# Fitting a nanobody to a DUF1828 protein

A tyrosine on a surface loop, flanked by a glycine and two aspartates, marks this site on a DUF1828 domain-containing protein from a Planctomycetaceae bacterium. Neighbouring strands offer a mix of acidic and hydrophobic side chains. All structures and binding outcomes here are computational estimates, and none has been measured.

Target sequence: MAVASNPDQIREQWRARLTDLIGQIQNWANNLGWATRQIDVSVDDSELGRYSLPALLIQEGGIRILVEPVTHSAPGADGVVDLYLMPGYDDIASLYSIEGDWKLHYMFPGTSAVATIRDAESKSLTCDSLREVLDEMKKNAV

Starting nanobody: QVQLQESGGGLVQAGGSLRLSCAASGSSEFIRSMGWYRQAPGKQREFVAISRIRRKHTAGSVKGRFTISRDNAKNTVYLQMNSLEPEDTAVYYCNVLAGVSKYWGQGTQVTVSA

Here is the predicted structure of the unmutated complex.
């Protein structure tokens, strides 16, 4: 589809998809008892130029988790968003957009590393799958 | 699968500088972040700096002295460490996120003498 090749259109479509995703995660996290705050992050993309995207801070007590857009295009996916535990940044859940669905990947205890995303276990993003990730990250923060 | 080669550590006097490198190879997935952690004797491993695709973060204790940079064409991350202090003495570990999998390097020793 040649219409979607325009950098302005790609940027706006990506921002719109992120706005929907961030709003949904925010609503679920709030209902799960987490405080949240939407923030803007500035990105500088070689194809799309410099622009602003939504991100989300999820917080309870001293626990801080950042939901951050990663890219609008990756091999096998048309969007990547990470959730990561601060300040270490090494406890990460990843959301890959595949065929209009966000698939959630997280290395729960007992899960082995895999070479490819295709081989990795994933769950559809739901309130319950988000809760499982937030609960595990909360345990890892202690 | 993913192999990490760390280099650039060594012995240096306080006030000196070192540059660490970590090159990643063998990944069938896009490398989404590369970063540095350190562990001093008797202490827990701590975050130093990370370079994600479009953002960087640096620990407050080394901000202004350490700078992370990344060469995406070579899948290599660098840590420029300036104004080194004896408390920076540690084993420095490279960490890489490729796809959804995290990989750790074997570590490189940095020793800062008074």
């Amino acid at each position: 589809m040649a219409v979607a090749s325009n950098p302005d259109q790609i940027r706006e479509q990506w921002r719109a998809r992120l706005t929907d995703l961030i709003g949904q995660i925010q609503n679920w996290a709030n209902n799960l008892g987490w405080a949240t705050r939407q923030i803007d992050v500035s990105v500088d993309d070689s194809e799309l130029g410099r622009y602003s995207l939504p991100a989300l801070l999820i917080q309870e007590g001293g626990i801080r988790i950042l939901v951050e857009p990663v890219t609008h295009s990756a091999p096998g996916a048309d969007g990547v968003v990470d959730l990561y535990l601060m300040p270490g940044y090494d406890d990460i859940a990843s959301l890959y957009s595949i065929e209009g669905d966000w698939k959630l990947h997280y290395m729960f205890p007992g899960t082995s590393a895999v070479a490819t995303i295709r081989d990795a276990e994933s769950k559809s993003l739901t309130c319950d799958s988000l809760r499982e990730v937030l609960d595990e990250m909360k345990k890892n923060a202690v | 699968q993913v192999q990490l080669q760390e280099s650039g550590g060594g012995l240096v006097q306080a006030g000196g500088s070192l540059r660490l490198s970590c090159a990643a190879s063998g990944s069938s997935e896009f490398i989404r972040s590369m970063g540095w952690y350190r562990q001093a004797p008797g202490k827990q491993r701590e975050f130093v700096a990370i370079s994600r695709i479009r953002r960087k973060h640096t620990a407050g204790s080394v901000k202004g002295r350490f700078t992370i940079s990344r060469d995406n064409a070579k899948n290599t991350v660098y840590l420029q460490m300036n104004s080194l202090e004896p408390e920076d003495t540690a084993v420095y570990y490279c960490n890489v996120l490729a796809g959804v999998s995290k990989y750790w390097g074997q570590g490189t020793q940095v020793t800062v003498s008074a």

Numbering runs sequentially along each chain and follows no antibody scheme. The nanobody contacts the target through its three binding loops, CDR1 to CDR3, and framework residues including Tyr37 and Phe47. Each step makes substitutions in the running best, initially the starting nanobody, and is compared with it.

## Step 1: Position 100

In CDR3, valine 100, which rests against target His105, changes to leucine. The design scores level with the start, and valine stays. Leucine also reaches target Tyr96, but the extra contact brings no evident benefit.

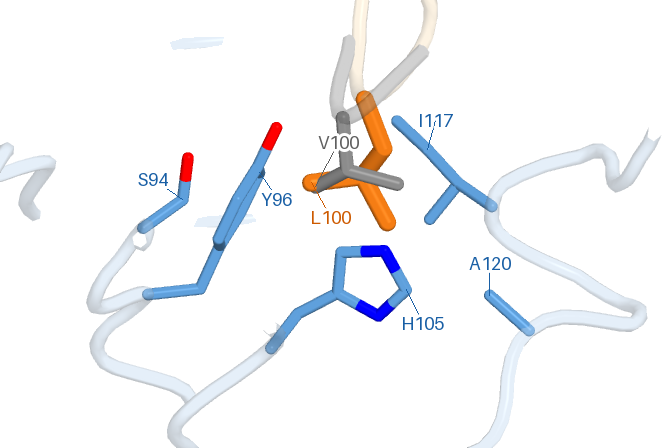
Valine 100 to leucine near target Tyr96 and His105, with the old side chain gray, the new one orange and target residues blue. Dashes in these pictures mark polar contacts in a single prediction; the text counts only contacts that most of the models share.

## Step 2: Positions 28, 52 and 53

The substitutions are serine 28 to asparagine in CDR1, and arginine 52 to phenylalanine and isoleucine 53 to valine in CDR2. Ser28 grazes target Ala115 and Thr116, Arg52 forms a salt bridge with Glu68 and lies against Tyr84, and Ile53 touches Val70.

Predicted binding is essentially unchanged, so none is kept. Asn28 only brushes target Pro75, and Val53 still meets Val70. Phe52 sits against Tyr84 and Tyr89, aromatic packing that may offset the lost salt bridge.

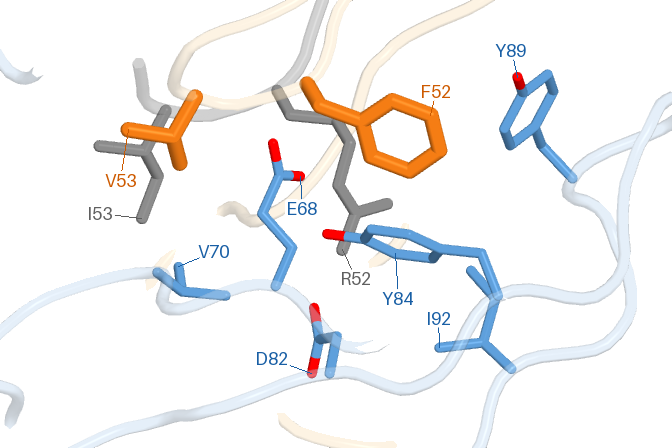
Arginine 52 to phenylalanine and isoleucine 53 to valine, with target Glu68, Val70, Tyr84 and Tyr89.

## Step 3: Positions 52 and 54

CDR2 takes arginine 52 to lysine and arginine 54 to leucine. Arg52 pairs with target Glu68, while Arg54 lies against Val43 and forms a salt bridge with Asp45.

The modelled interface improves greatly, making this the running best. Lys52 keeps the Glu68 bridge, hydrogen-bonds to target Tyr84 and touches Tyr89. Leu54 nestles among Val43, Asp45, Pro69, Val70 and Thr71, and its backbone hydrogen-bonds to that of Asp44. A snug hydrophobic fit may be worth more here than a salt bridge, though the two substitutions' contributions cannot be separated.

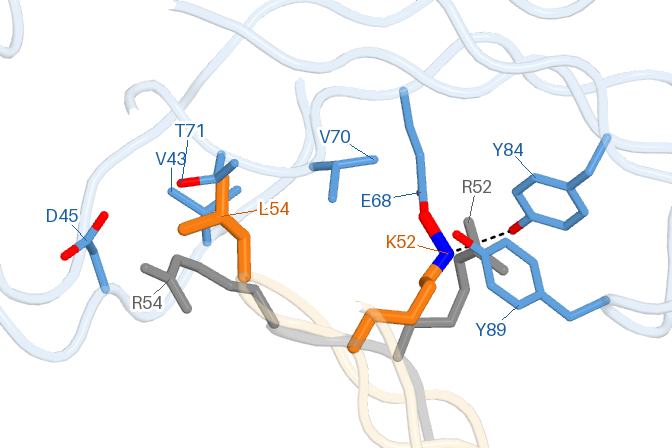
Arginine 54 to leucine and arginine 52 to lysine, with target Val43, Asp45, Glu68, Val70 and Tyr84.

## Step 4: Position 55

Next comes arginine 55 to aspartate in CDR2. The arginine touches target Val41 and Val43, hydrogen-bonds to the Ser42 backbone and pairs with Glu68.

The design scores about the same and is not adopted. Asp55 gives up those contacts and puts negative charge near Glu68. Such tolerance suggests that this salt bridge contributes little overall.

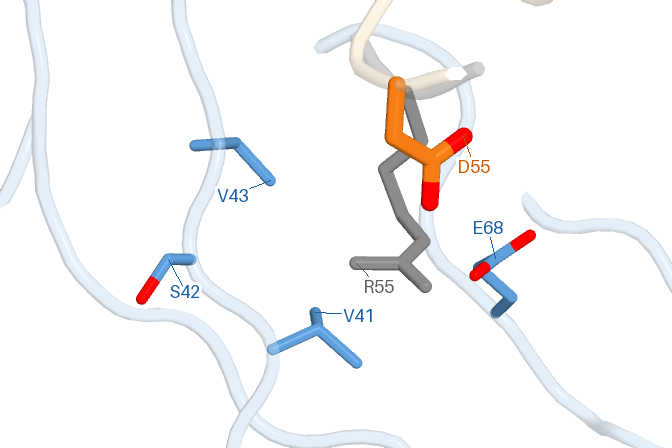
Arginine 55 to aspartate, beside target Val41, Ser42, Val43 and Glu68.

## Step 5: Positions 29, 53 and 99

This step combines glutamate 29 to methionine in CDR1, isoleucine 53 to alanine, and glycine 99 to aspartate in CDR3. Glu29 contacts target Thr116 and the Ile117 backbone, Ile53 rests on Val70 and Thr71, and Gly99's backbone hydrogen-bonds to Tyr96.

The set is predicted to impair binding and is dropped. Met29 finds no stable partner, Ala53 hardly reaches the target, and Asp99 trades the Tyr96 bond for contact with Thr116. Any of these losses could contribute.

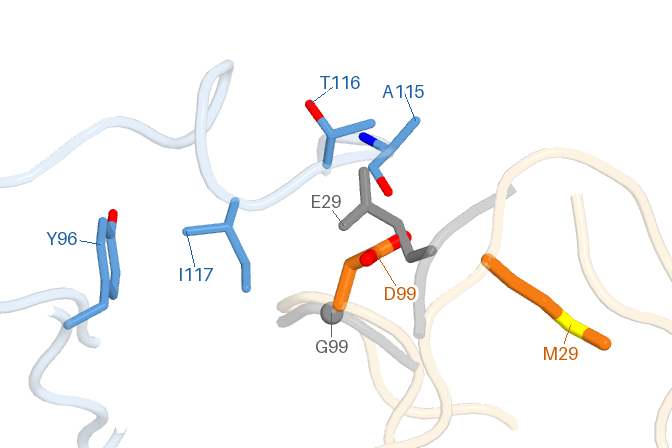
Glycine 99 to aspartate and glutamate 29 to methionine, with target Tyr96, Thr116 and Ile117.

## Step 6: Positions 55, 101 and 102

Arginine 55 to tyrosine accompanies serine 101 to tyrosine and lysine 102 to aspartate in CDR3. Arg55 bridges to target Glu68, Ser101 hydrogen-bonds to the Val114 backbone, and Lys102 to the backbones of Tyr89 and Asp90.

The combination scores below the running best and is discarded. Tyr55 hydrogen-bonds to Glu68, but both CDR3 residues lose their bonds. Bringing Asp102 toward the target's acidic loop is a plausible, unisolated cause.

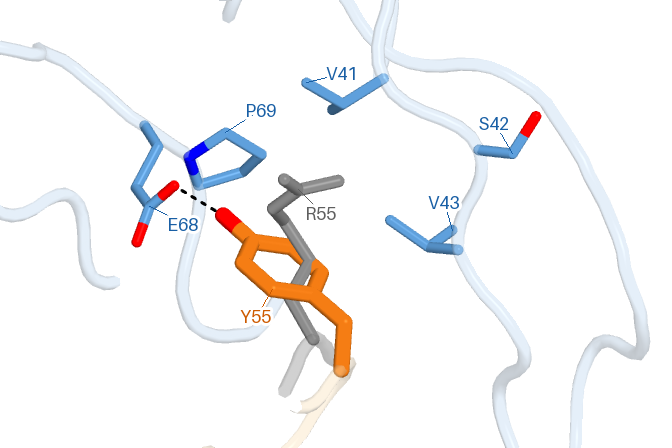
Arginine 55 to tyrosine, near target Val43 and Glu68.

## Step 7: Positions 54, 57 and 97

The substitutions are leucine 54 to arginine, histidine 57 to methionine in CDR2, and leucine 97 to isoleucine in CDR3. Leu54 occupies the target's patch between Val43 and Val70; His57 only skims Glu68, and Leu97 skims Tyr89 and Ile92.

The modelled interface deteriorates, so the running best stands. Arg54 regains the Asp45 salt bridge but loses Pro69 and Val70. Met57 meets Tyr84, and Ile97 settles against Tyr89 and Ile92. This fits a preference for leucine at 54 without proving it.

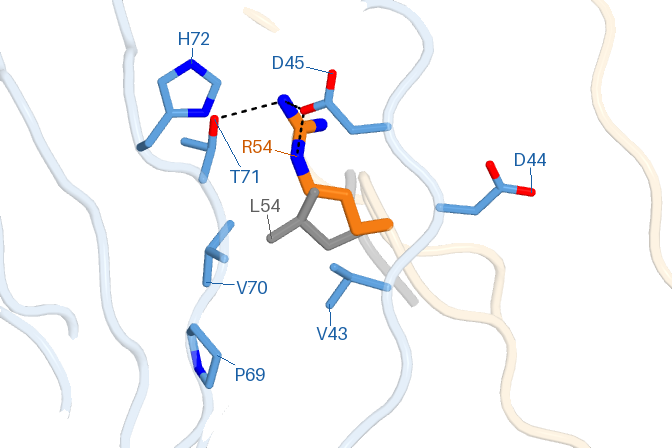
Leucine 54 to arginine, among target Val43, Asp45, Pro69, Val70 and Thr71.

## Step 8: Position 103

Tyrosine 103, a CDR3 residue in glancing contact with target Ala115, changes to asparagine. Predicted binding holds steady, and tyrosine is retained. Asn103 has no lasting contact, and binder Ser101 loses its bond to target Val114, suggesting that this edge matters little.

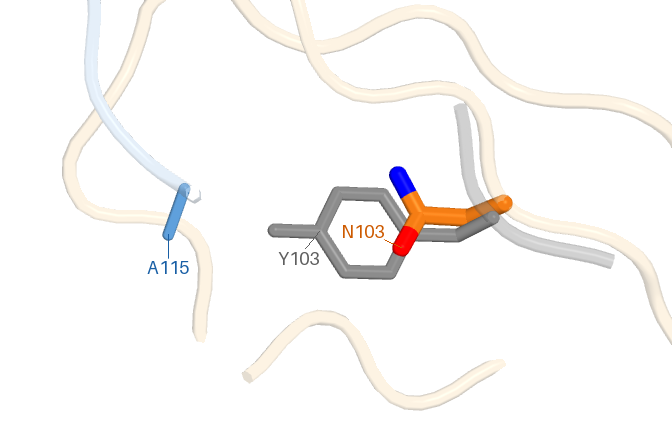
Tyrosine 103 to asparagine, beside target Ala115.

## Step 9: Position 57

Histidine 57, only lightly touching target Glu68, changes to alanine. This is predicted to boost binding and becomes the running best. Ala57 lies against target Tyr89, and binder Lys52 switches its hydrogen bond from Tyr84 to Tyr89. The smaller side chain probably lets that tyrosine fit more comfortably against CDR2.

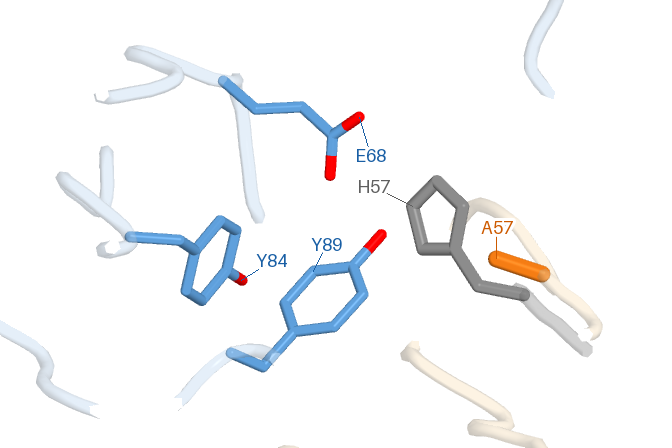
Histidine 57 to alanine, with target Glu68, Tyr84 and Tyr89.

## Step 10: Position 53

Isoleucine 53, now resting on target Thr71, changes to tyrosine. The design scores far below the running best, so isoleucine stays. Tyr53 touches both Val70 and Thr71, but binder Leu54 loses Val70. The bulky ring may disturb its neighbour's fit, a reminder that an added contact can carry a cost.

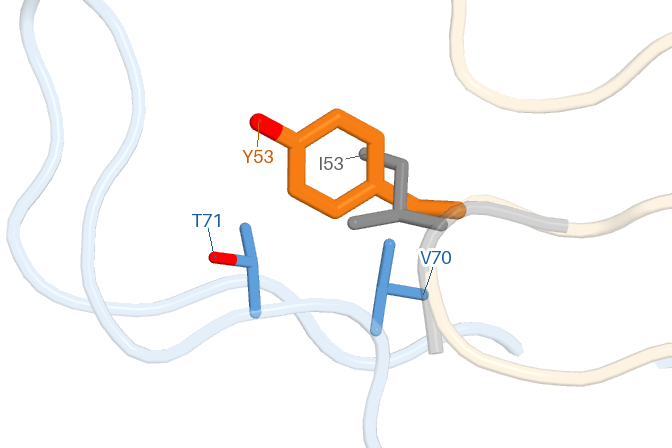
Isoleucine 53 to tyrosine, against target Val70 and Thr71.

## Step 11: Position 55

Arginine 55, still contacting target Val41, Ser42, Val43 and Glu68, changes to threonine. The modelled interface is about as good as before, and arginine remains. Thr55 touches Val43 and hydrogen-bonds to Glu68. As with aspartate, the position appears not to need positive charge.

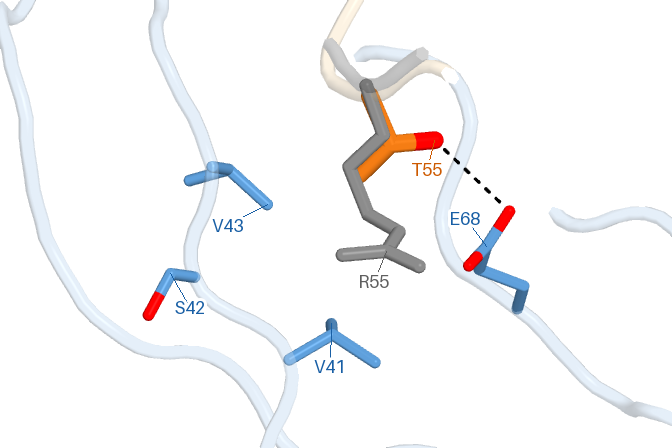
Arginine 55 to threonine, beside target Val43 and Glu68.

## Step 12: Positions 32, 50 and 53

Arginine 32 to proline in CDR1 joins isoleucine 50 to threonine and isoleucine 53 to phenylalanine in CDR2. Arg32 forms a salt bridge with target Asp82 and hydrogen-bonds to Ser94 and Tyr96. Ile50 touches Tyr89, and Ile53 touches Thr71.

Together they are predicted to diminish binding sharply and are rejected. The nanobody shifts: Pro32 and Thr50 hold no contacts, Phe53 spreads over target Val70, Thr71, Ala74 and Val80, and binder Lys52 leaves Glu68 for Asp91. Both the lost charge at 32 and the ring at 53 are suspects.

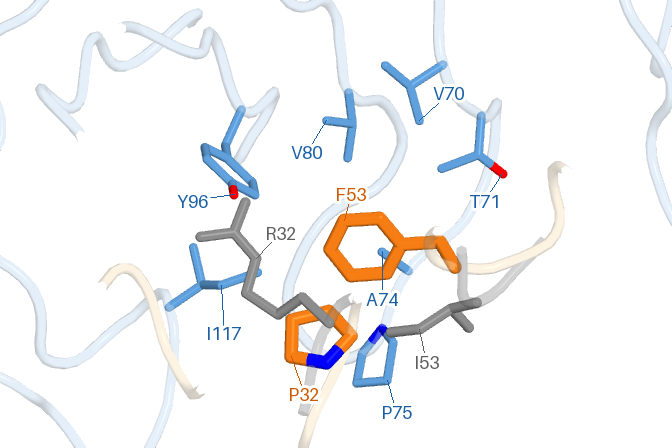
Isoleucine 53 to phenylalanine and arginine 32 to proline near target Val70, Thr71, Val80 and Tyr96, with the old binder laid onto the new pose.

## Step 13: Position 32

Arginine 32, the partner of target Asp82, Ser94 and Tyr96, changes to glutamate. This substitution is predicted to impair binding and is not kept. Glu32 touches Val70 but loses the polar network and sits near the like-charged Asp82. Unlike position 55, this one appears to depend on its positive charge.

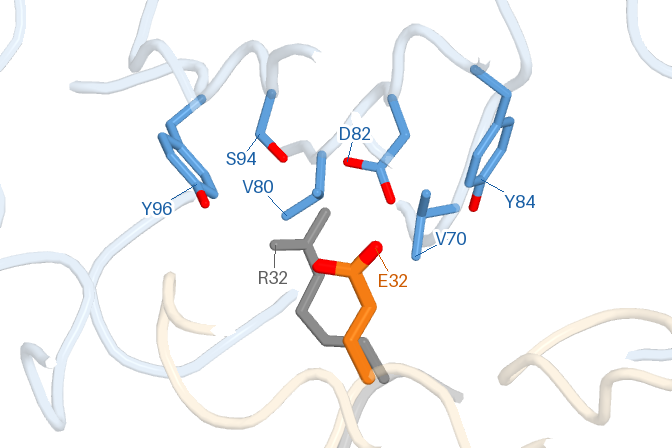
Arginine 32 to glutamate, with target Val70, Asp82, Ser94 and Tyr96.

## Step 14: Positions 28 and 32

CDR1 takes serine 28 to threonine and arginine 32 to isoleucine. Ser28 has no regular target contact, while Arg32 engages Asp82, Ser94 and Tyr96.

The modelled interface deteriorates severely, and both are dropped. Thr28 also stays clear of the target, and Ile32 touches only Val70. Leaving Asp82 unpaired is the likelier cause, although the contacts do not explain why this fares worse than glutamate.

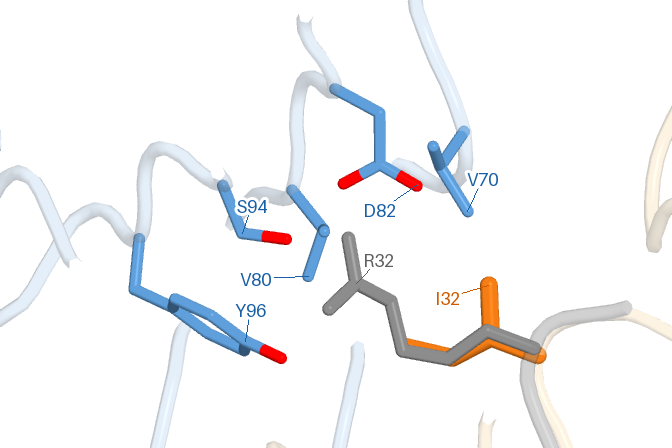
Arginine 32 to isoleucine, near target Val70, Asp82, Ser94 and Tyr96.

## Step 15: Position 29

Glutamate 29, lying against target Thr116, changes to leucine. The design scores on a par with the running best, which stays. Leu29 makes no steady contact, while binder Phe30 gains target Tyr96. The glutamate's contact seems dispensable.

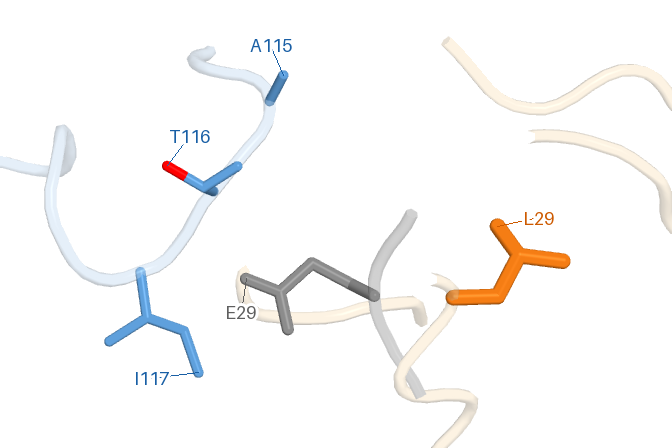
Glutamate 29 to leucine, beside target Ala115, Thr116 and Ile117.

## Step 16: Positions 29 and 57

Glutamate 29 to valine is paired with alanine 57 to methionine. The old residues touch target Thr116 and Tyr89, respectively.

The pair is predicted to diminish binding and is set aside. Val29 merely grazes Ala115. Met57 still touches Tyr89, but binder Ile50 loses contact with that tyrosine and Lys52 loses its hydrogen bond to it. Since 29 tolerates leucine, crowding at 57 is the more likely explanation.

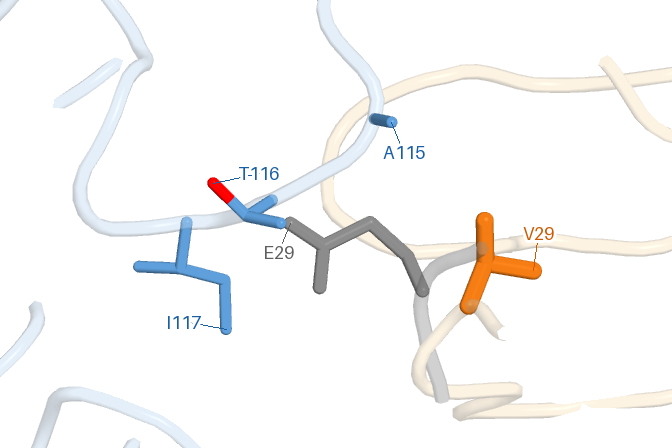
Glutamate 29 to valine, near target Ala115 and Thr116.

## Step 17: Positions 32, 56 and 102

The substitutions are arginine 32 to lysine, lysine 56 to threonine in CDR2, and lysine 102 to arginine. Arg32 engages target Asp82, Ser94 and Tyr96, Lys56 has no stable contact, and Lys102 now only brushes Tyr89, Asp90 and Ile92.

The trio is predicted to improve binding and becomes the running best. Lys32 preserves the Asp82 bridge and Ser94 bond, exchanging Tyr96 for Val70. Thr56 stays off the target, while Arg102 hydrogen-bonds to the Tyr89 backbone and lies against Ile92. Better-fitting positive side chains may explain the gain, but no single substitution can be credited.

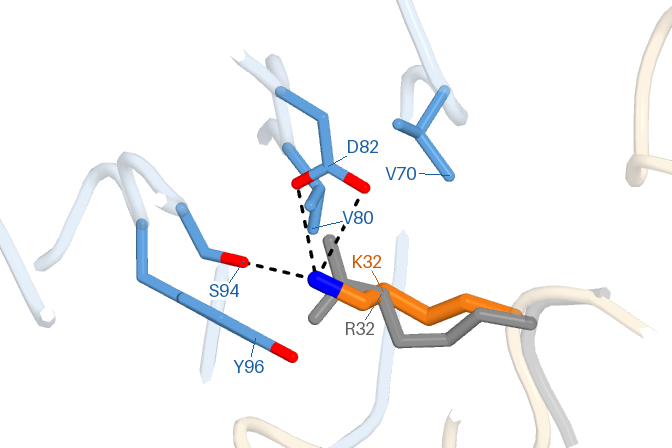
Arginine 32 to lysine, with target Val70, Asp82, Ser94 and Tyr96.

## Step 18: Position 99

Glycine 99, whose backbone hydrogen-bonds to target Tyr96, changes to asparagine. Predicted binding is much the same, and glycine stays. Asn99 keeps that bond and adds one to the Ala115 backbone, but binder Glu29 loses target Thr116 and Ile117, perhaps cancelling the gain.

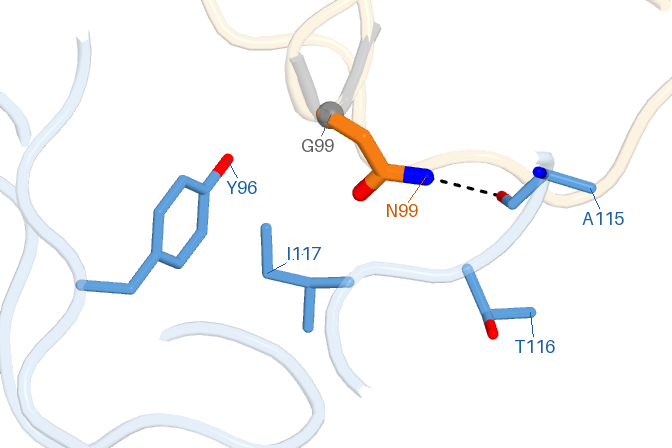
Glycine 99 to asparagine, with target Tyr96, Ala115, Thr116 and Ile117.

## What this target wants from a binder

The best design comes from step 17 and carries Lys32, Lys52, Leu54, Thr56, Ala57 and Arg102. It scores far above the start, with a confidently predicted interface.

Final nanobody: QVQLQESGGGLVQAGGSLRLSCAASGSSEFIKSMGWYRQAPGKQREFVAISKILRTATAGSVKGRFTISRDNAKNTVYLQMNSLEPEDTAVYYCNVLAGVSRYWGQGTQVTVSA

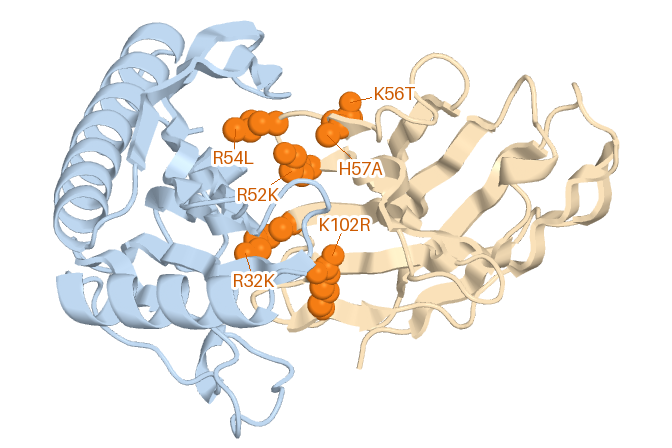
The final complex, with the target pale blue, the binder pale orange and side chains that differ from the start as orange spheres.

The predictions favor a positive side chain at binder position 32, paired with target Asp82. In CDR2 they favor lysine at 52, reaching Glu68 and Tyr89, together with leucine at 54 on the patch formed by Val43, Pro69 and Val70. Between them, position 53 suits a modest branched residue such as isoleucine.

Target Tyr89 is best served by a small residue at binder position 57, with Phe47 and Ile50 against it and Tyr37 and a positive residue at 102 bonding to its backbone. Binder positions 29, 55, 100 and 103 appear more forgiving.

The models argue against removing the positive charge at 32 or placing an aromatic ring at 53, and, less firmly, against bulk at 57 or an acid at 102.